Client: The target is the paired amphipathic helix protein Sin3a from Mucorales, perhaps a single domain of it: MDITEEHTKVIKQKDALTFLDDVRSEFPDDNNKVYQEFIAIMVDFRTKEIGTKQVLERTMQLFMGHHSLIQNFLQFLPPGHVLQKPKDLHDSTCIEITTPSGDLIIVDSTRGIVE
The binder is a nanobody, numbered sequentially along the chain: QVQLVESGGGLVQAGGSLRLSCAASGRTSSIFFMGWFRQAQGKEREFVATIVVGDGLTYYTNSVKGRFTISRDDATNTVYLQMNSLKPEDTAIYYCAAEGLFPSEDSKGLNEPDYWGQGTQVTVSS

A model of the two together, with the target as the first chain:
């Protein structure tokens, strides 16, 4: 996997409406429950009730086990967040995120856990 | 980029109604939320209402629920805020805001809408 490929995806593919169609497609038989909960999380962010870390925590739990969806979601993180794969390549479900303040967040898409 | 132009503000008596408009132009395909914030003199800007582009879901702050209605015209990229049963405490500058799915954030990691209009004054007299 080429690191340039990850960078290109982040730059070229952000149509939020397309991502929301992906969410609905990933959970087709739940009467839009997951979709509506995701929107509620983002509304809480709009109202400043929660910040980016809380969005990550709640969204990772909501999308638990849906690796492709989680990967796409993480490409929307605000500027200054740096995504890296862990050095241990056999653990492909974990992504390290360095925040603008220098804090480290570890995302496990299989378990939906945020450190 | 995106430009937002508000209109419809003014002076109205308590119990009256106003309708605000916000027209978006430019690179609007990245917009996911369009909505309104307001700032009363001496107070911080606060969220009022937002609408999800596409499916039309709406969200309101509690103090305006049942009195204000947000709607959107997809053909013109225009959002409206119908304000009924207005109270003096609704007096504020109302700002249209447009946001992507993950807009920019401030230094505390909280939401900062990507685009703001110039604001329109709403004054409700008693």
């Amino acid at each position: 996997m080429d690191i340039t490929e990850e960078h290109t995806k982040v730059i070229k593919q952000k149509d939020a409406l397309t991502f929301l169609d992906d969410v609905r497609s990933e959970f087709p038989d739940d009467n839009n429950k997951v979709y509506q909960e995701f929107i509620a999380i983002m509304v809480d962010f709009r109202t400043k009730e929660i910040g980016t870390k809380q969005v990550l925590e709640r969204t990772m739990q909501l999308f638990m086990g849906h690796h492709s969806l989680i990967q796409n979601f993480l490409q929307f993180l605000p500027p200054g967040h740096v995504l890296q794969k862990p050095k241990d390549l056999h653990d492909s479900t974990c992504i390290e995120i360095t925040t603008p303040s220098g804090d480290l967040i570890i995302v496990d898409s299989t378990r939906g856990i945020v450190e | 980029q995106v430009q937002l132009v508000e209109s419809g503000g003014g002076l109205v008596q308590a119990g009256g109604s106003l309708r605000l408009s916000c027209a978006a132009s430019g690179r609007t395909s990245s917009i996911f939320f369009m909505g309104w914030f307001r700032q009363a003199q001496g107070k911080e800007r606060e969220f009022v209402a937002t609408i999800v582009v596409g499916d039309g879901l709406t969200y309101y702050t509690n103090s305006v629920k049942g009195r204000f209605t947000i709607s959107r015209d997809d053909a013109t990229n225009t959002v409206y805020l119908q304000m009924n049963s207005l109270k003096p405490e609704d007096t504020a500058i109302y700002y249209c805001a447009a946001e992507g799915l993950f807009p920019s954030e401030d230094s505390k990691g909280l939401n900062e809408p990507d685009y703001w209009g110039q604001g329109t004054q709403v004054t409700v007299s008693s």
Where does it sit on the target?

Consultant: On a largely greasy helical groove. The target lines it with Ala16, Phe19, Leu20, Phe38, Ile39, Met42, Val43, Phe73 and Phe76, and Arg46 and Lys48 add positive charge at the rim. The binder's CDR3 does most of the work, helped by CDR1 and CDR2. Every structure and every outcome we discuss is computed, not measured, and may be mistaken.

Client: The first variant combines D55G in CDR2 with E99L in CDR3. What happens?

Consultant: The modelled interaction gets stronger, so both replacements carry forward. The binder's Asp55 hydrogen-bonds to the target's Tyr35, and Gly55 gives that up. Glu99 has a salt bridge with the target's Arg46, whereas Leu99 only packs against it. The pose also shifts, and the binder's Phe32 gains contact with the target's Phe19. Perhaps a greasy residue suits position 99 better than a charged one, but the pair isn't separated here.

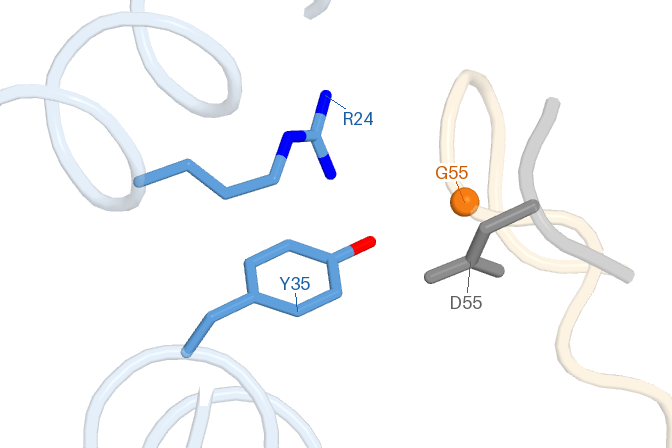
Close-up of D55G beside the target's Arg24 and Tyr35, with the old side chain gray, the new one orange and the target blue. Dashes in these pictures mark polar contacts in a single prediction; only those that persist from model to model count as bonds in the text.

Client: From that parent sequence, what do G55D in CDR2 and G100K and E105Y in CDR3 do together?

Consultant: This variant is less likely to bind, by the model, and the parent sequence stays. Asp55 finds no steady partner on the target this time. Lys100 keeps the backbone hydrogen bond to the target's Arg46 that Gly100 makes, and position 105 lacks steady contact with either Glu or Tyr. These contacts don't really explain the drop.

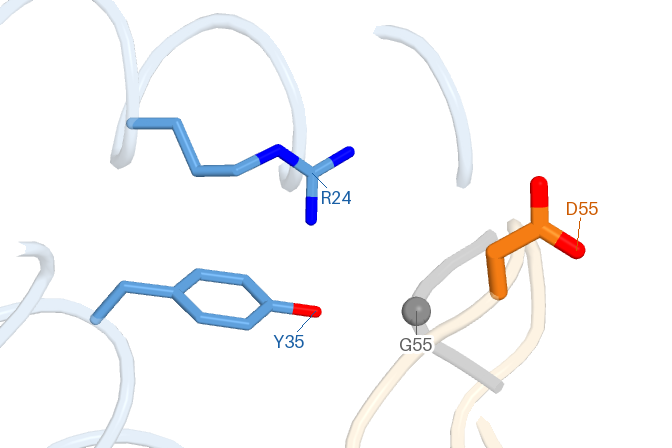
Close-up of G55D beside the target's Arg24 and Tyr35.

Client: Next come three CDR3 replacements: L99G, L101Y and L110I.

Consultant: The predicted interaction becomes much weaker, and none is kept. In the parent sequence, Leu99 packs on the target's Arg46, Leu101 is buried among Phe38, Met42, Phe73 and Phe76, and Leu110 makes only slight contact with Arg46. The model can't place the variant with confidence, so there are no new contacts to read. One plausible factor is Tyr101, which brings a polar hydroxyl to a greasy pocket.

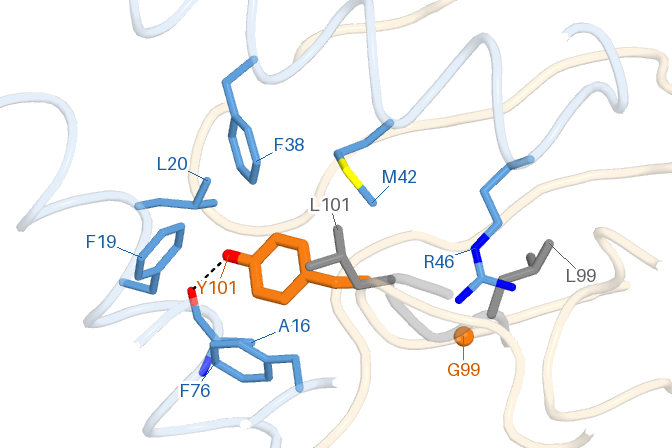
Close-up of L99G and L101Y, with the target's Ala16, Phe19, Leu20, Phe38, Met42, Arg46 and Phe76.

Client: And L57M in CDR2 with L99R and G100I in CDR3?

Consultant: Again the modelled interaction is far weaker, and the parent sequence is unchanged. There, the binder's Leu57 packs on the target's Ile39, Leu99 on Arg46, and Gly100 offers Arg46 a backbone hydrogen bond. The variant has no trustworthy placement. Arg99 would put a positive charge near the target's positive Arg46, a likely source of repulsion, though the other two replacements may contribute.

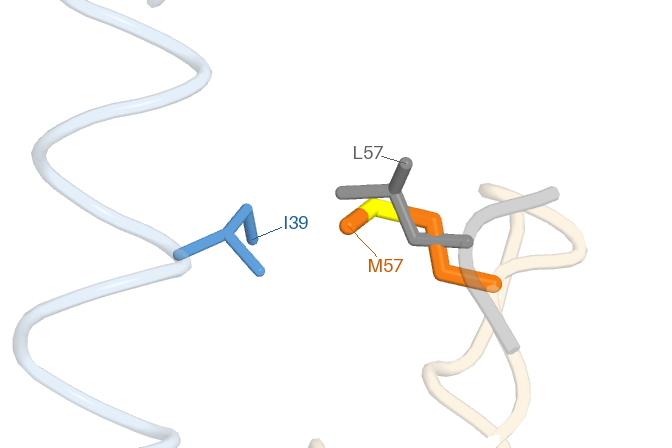
Close-up of L57M beside the target's Ile39.

Client: What about F32Y in CDR1, with G100S and P103A in CDR3?

Consultant: By the model, this one is much less likely to bind, so it is set aside. The binder's Phe32 packs on the target's Ala16, Phe19, Leu20 and Phe76; Tyr32 reaches only Leu17 and Leu20. Ser100 loses the steady backbone hydrogen bond to Arg46, and Ala103 keeps Phe45 but not Arg46, both of which Pro103 packs on. The added hydroxyl on Tyr32 may sit poorly in greasy surroundings, but the three losses can't be ranked.

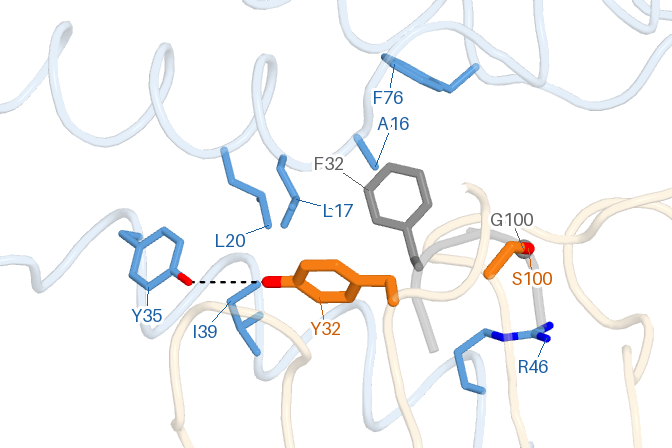
Close-up of F32Y and G100S, with the target's Ala16, Leu17, Leu20, Tyr35, Ile39, Arg46 and Phe76.

Client: S104D and E112D both add or keep negative charge in CDR3. How do they fare?

Consultant: The predicted interaction weakens, and the parent sequence stands. Ser104 grazes the target's Pro78, and Asp104 loses even that. At 112, Glu and Asp alike touch Arg46 only lightly. Such small changes don't account for the result.

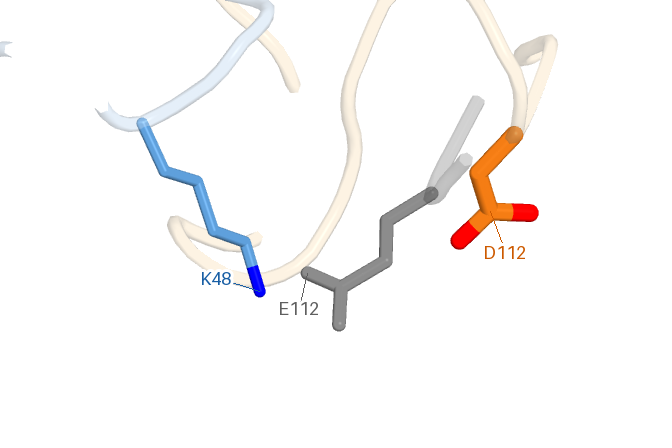
Close-up of E112D beside the target's Lys48.

Client: Now F32L in CDR1, G55D in CDR2 and P103E in CDR3.

Consultant: The model rates this variant as more likely to bind, and all three replacements carry forward. Leu32 keeps only the target's Leu20 from Phe32's wider set of contacts, and Glu103 swaps Pro103's firm packing on Phe45 and Arg46 for light touches. Asp55, however, now forms a salt bridge with the target's Arg24 and a hydrogen bond to Tyr35. That charge pairing may offset the losses. The same G55D sits in a weaker variant earlier, so its value seems to depend on the pose, which shifts here.

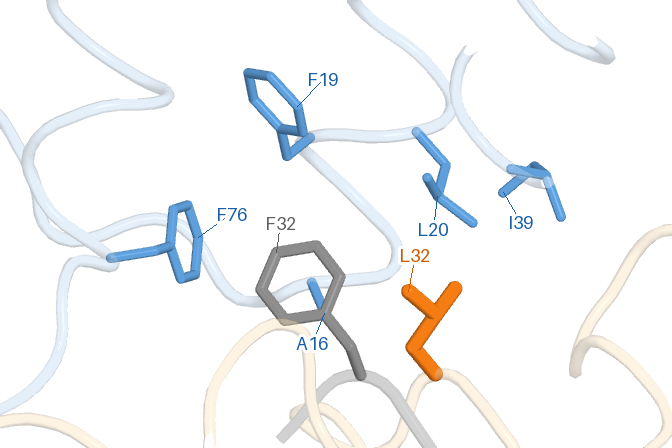
Close-up of F32L, with the target's Ala16, Phe19, Leu20, Ile39 and Phe76.

Client: With that as the parent sequence, what follows from E103P, E105P and N111G, all in CDR3?

Consultant: A weaker modelled interaction, so nothing changes in the parent sequence. Pro103 regains packing on the target's Phe45 and Arg46, and Pro105 gains Pro79. But the side chain of Asn111 hydrogen-bonds to the backbone of the target's Phe76, and Gly111 has no side chain to do so. That loss may matter, as may the binder's Phe102 letting go of Leu77 and Pro78.

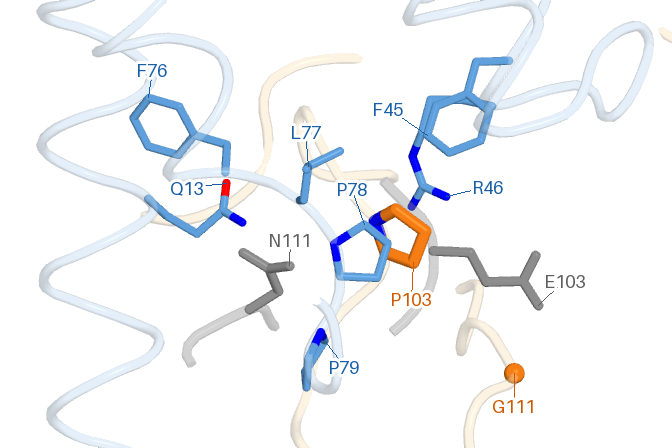
Close-up of E103P and N111G, with the target's Gln13, Phe45, Arg46, Phe76, Leu77, Pro78 and Pro79.

Client: And L99A, D106A and N111Y, also in CDR3?

Consultant: Much less likely to bind, by the model; the parent sequence remains. Its Leu99 packs on the target's Arg46, Asp106 brushes Pro79, and Asn111 holds the backbone of Phe76. No reliable pose emerges for the variant. Ala99 is smaller and offers less surface for packing, which could be part of the reason.

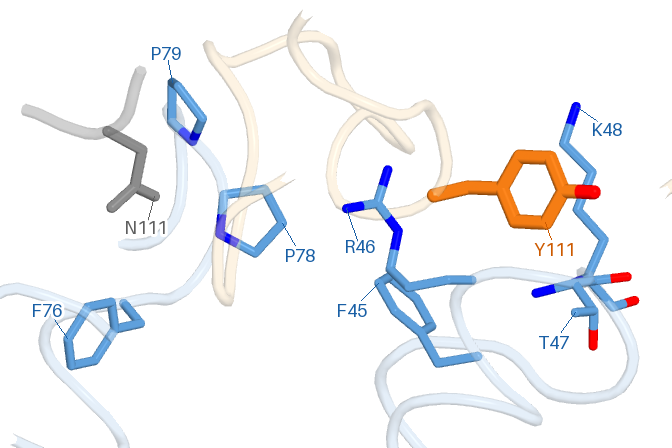
Close-up of N111Y laid onto the earlier design's pose, with the target's Phe45, Arg46, Thr47, Lys48, Phe76, Pro78 and Pro79.

Client: What do L99F, F102L and E103T do in CDR3?

Consultant: They leave the predicted interaction far weaker, and they are dropped. Phe99 still packs on the target's Arg46. Leu102 keeps most of Phe102's greasy neighbors, including Met42, Phe73 and Phe76, but loses Pro78, while Thr103 touches only Phe45 and Pro78, and lightly. Elsewhere, the binder's Asp114 loses its salt bridge with Arg46. Losing that charge pair may hurt, yet the contacts alone hardly explain so large a fall.

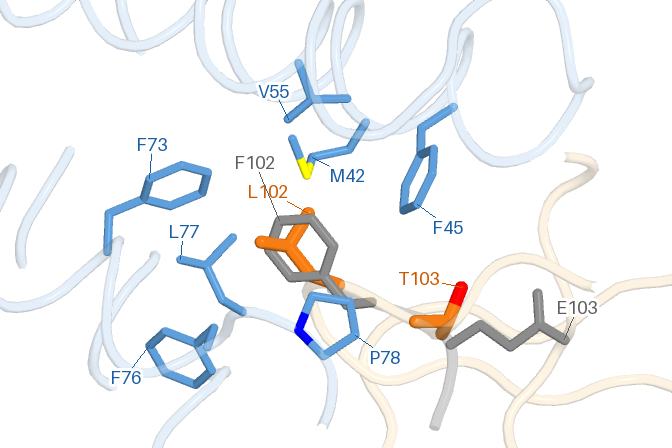
Close-up of F102L and E103T, with the target's Met42, Phe45, Val55, Phe73, Phe76, Leu77 and Pro78.

Client: Then S29K in CDR1, with L99W and D106K in CDR3?

Consultant: The modelled interaction is much weaker, and the parent sequence holds. In it, Ser29 lightly touches the target's Asp15, Ala16 and Leu17, Leu99 packs on Arg46, and Asp106 grazes Pro79. The variant's pose is too uncertain to read. Trp99 is much bulkier than Leu and may not fit, but nothing isolates it.

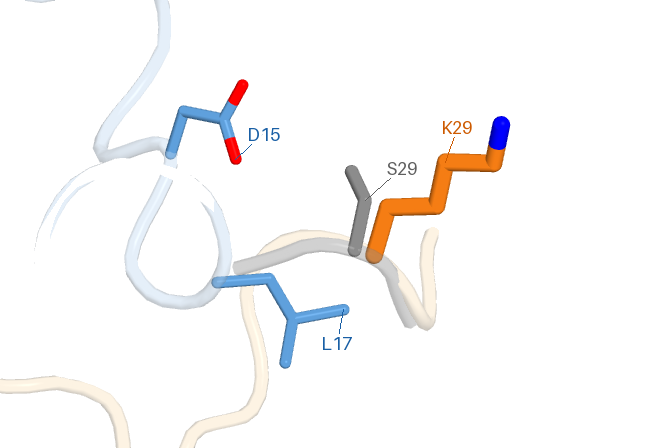
Close-up of S29K beside the target's Asp15 and Leu17.

Client: G100K, E103P and E105Y, all in CDR3, have each appeared before in other company. What about together?

Consultant: Together they make the variant more likely to bind, by the model, and all three carry forward. Lys100 keeps the backbone hydrogen bond to the target's Arg46. Pro103 packs on Phe45 and Arg46, where Glu103 only touches lightly, and Tyr105 packs on Pro79, where Glu105 has no steady contact. The binder's Asp55 loses its salt bridge with Arg24 as the pose shifts. Extra nonpolar and aromatic packing is a reasonable explanation, though the share of each replacement is unknown.

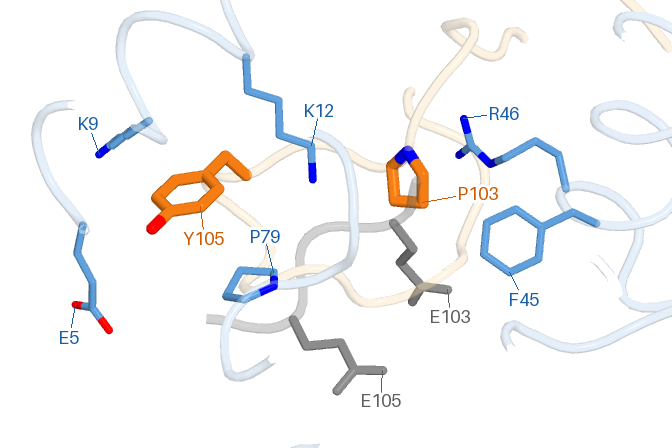
Close-up of E103P and E105Y, with the target's Glu5, Lys9, Lys12, Phe45, Arg46 and Pro79.

Client: Does the new parent sequence tolerate L99I and P103Q in CDR3?

Consultant: Not in the predictions: the interaction becomes far weaker, and both are discarded. Leu99 packs on the target's Arg46, and Pro103 on Phe45 and Arg46. The variant gets no dependable placement. Gln103 is polar where Pro103 meets a greasy Phe45, which may count against it; Ile99 is so like Leu that chemistry alone doesn't explain a problem there.

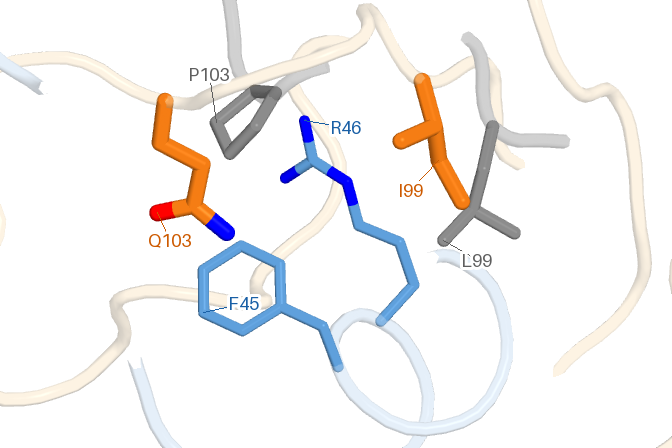
Close-up of L99I and P103Q beside the target's Phe45 and Arg46.

Client: And F33W in CDR1, L57T in CDR2 and F102G in CDR3?

Consultant: The model makes this variant much less likely to bind, and the parent sequence stays. There, the binder's Phe33 packs on the target's Val43 and Leu57 on Gln36. Phe102 packs on Ala16, Met42, Phe73 and Phe76, and its backbone hydrogen-bonds to Arg46. The variant can't be placed confidently. Gly102 removes a large aromatic side chain from the groove, probably a serious loss.

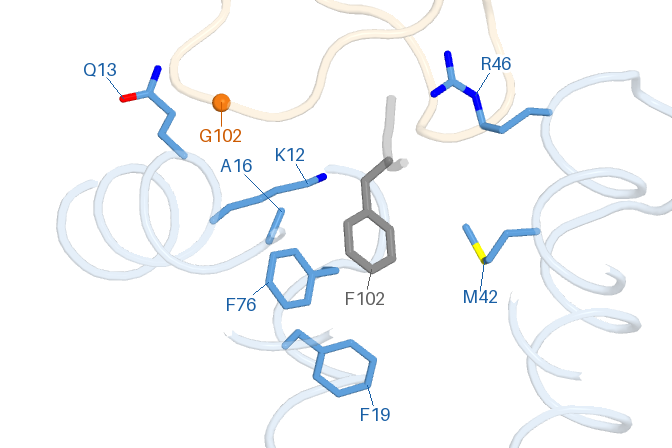
Close-up of F102G laid onto the earlier design's pose, with the target's Lys12, Gln13, Ala16, Phe19, Met42, Arg46 and Phe76.

Client: How do L99K, L101I and F102L fare in CDR3?

Consultant: The predicted interaction is far weaker once more, and the parent sequence is kept. Its Leu99 packs on the target's Arg46, Leu101 on Leu20, Phe38 and Met42, and Phe102 on the groove just described. No confident pose is available for comparison. Lys99 would bring positive charge towards Arg46, a plausible cause of repulsion, but the milder replacements beside it can't be cleared.

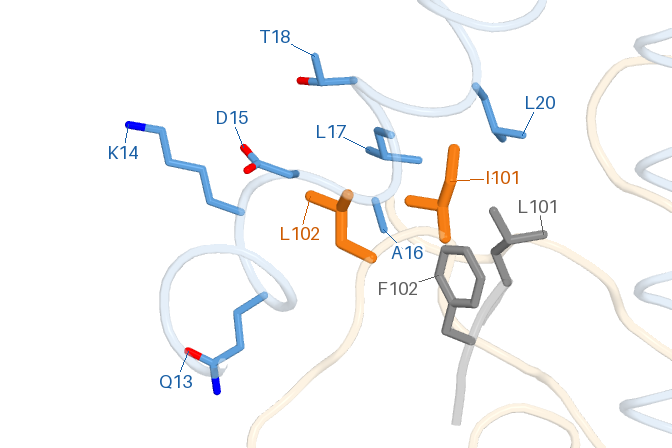
Close-up of L101I and F102L laid onto the earlier design's pose, with the target's Gln13, Lys14, Asp15, Ala16, Leu17, Thr18 and Leu20.

Client: So which design is the overall best?

Consultant: The one that takes up G100K, E103P and E105Y. It differs from the starting sequence by F32L, E99L, G100K and E105Y, since positions 55 and 103 return to Asp and Pro. Its modelled interaction is far stronger than the starting design's, with moderate confidence in the interface: QVQLVESGGGLVQAGGSLRLSCAASGRTSSILFMGWFRQAQGKEREFVATIVVGDGLTYYTNSVKGRFTISRDDATNTVYLQMNSLKPEDTAIYYCAALKLFPSYDSKGLNEPDYWGQGTQVTVSS

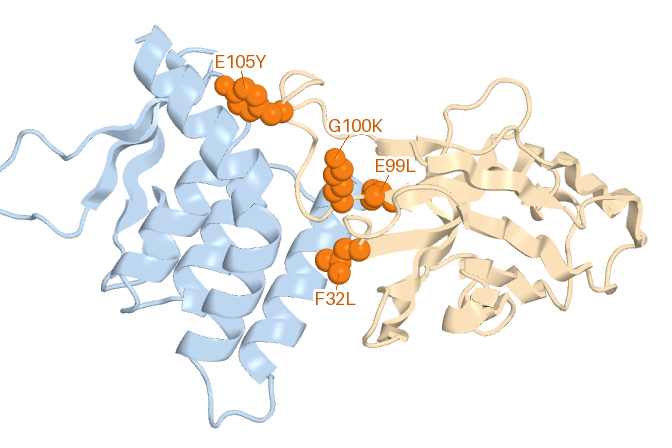
The whole final complex, with the target pale blue, the binder pale orange and the side chains that differ from the start shown as orange spheres.

Client: What, then, does this target want from a binder?

Consultant: The predictions favor a greasy CDR3 core with polar and charged contacts around it. Leu101 and Phe102 fill the groove formed by the target's Ala16, Leu20, Phe38, Met42, Phe73 and Phe76. Every variant that alters either one is much weaker, always alongside other replacements. Leu is also favored at 99, against Arg46: Gly, Ala, Ile, Phe, Trp, Lys and Arg all appear in much weaker variants, though never alone.

Around that core, Asn111 is worth keeping for its side-chain hydrogen bonds, now to Arg46 and the backbone of Phe45. Acidic residues suit the positive rim: Asp106 pairs with the target's Lys9, Glu112 with Lys48 and Asp114 with Arg46. Tyr105 appears useful against Pro79, but only in the right company. Pro103 packs well in the final design, yet Glu103 also features in an improved variant, so that preference is softer. Position 32 accepts Leu, while Tyr looks riskier. Asp55 remains unsettled, since both losing and regaining it accompany gains.

What to avoid, on this evidence, is added positive charge at 99, polar or shrunken side chains in the groove, and any assumption that a replacement behaves the same in every background.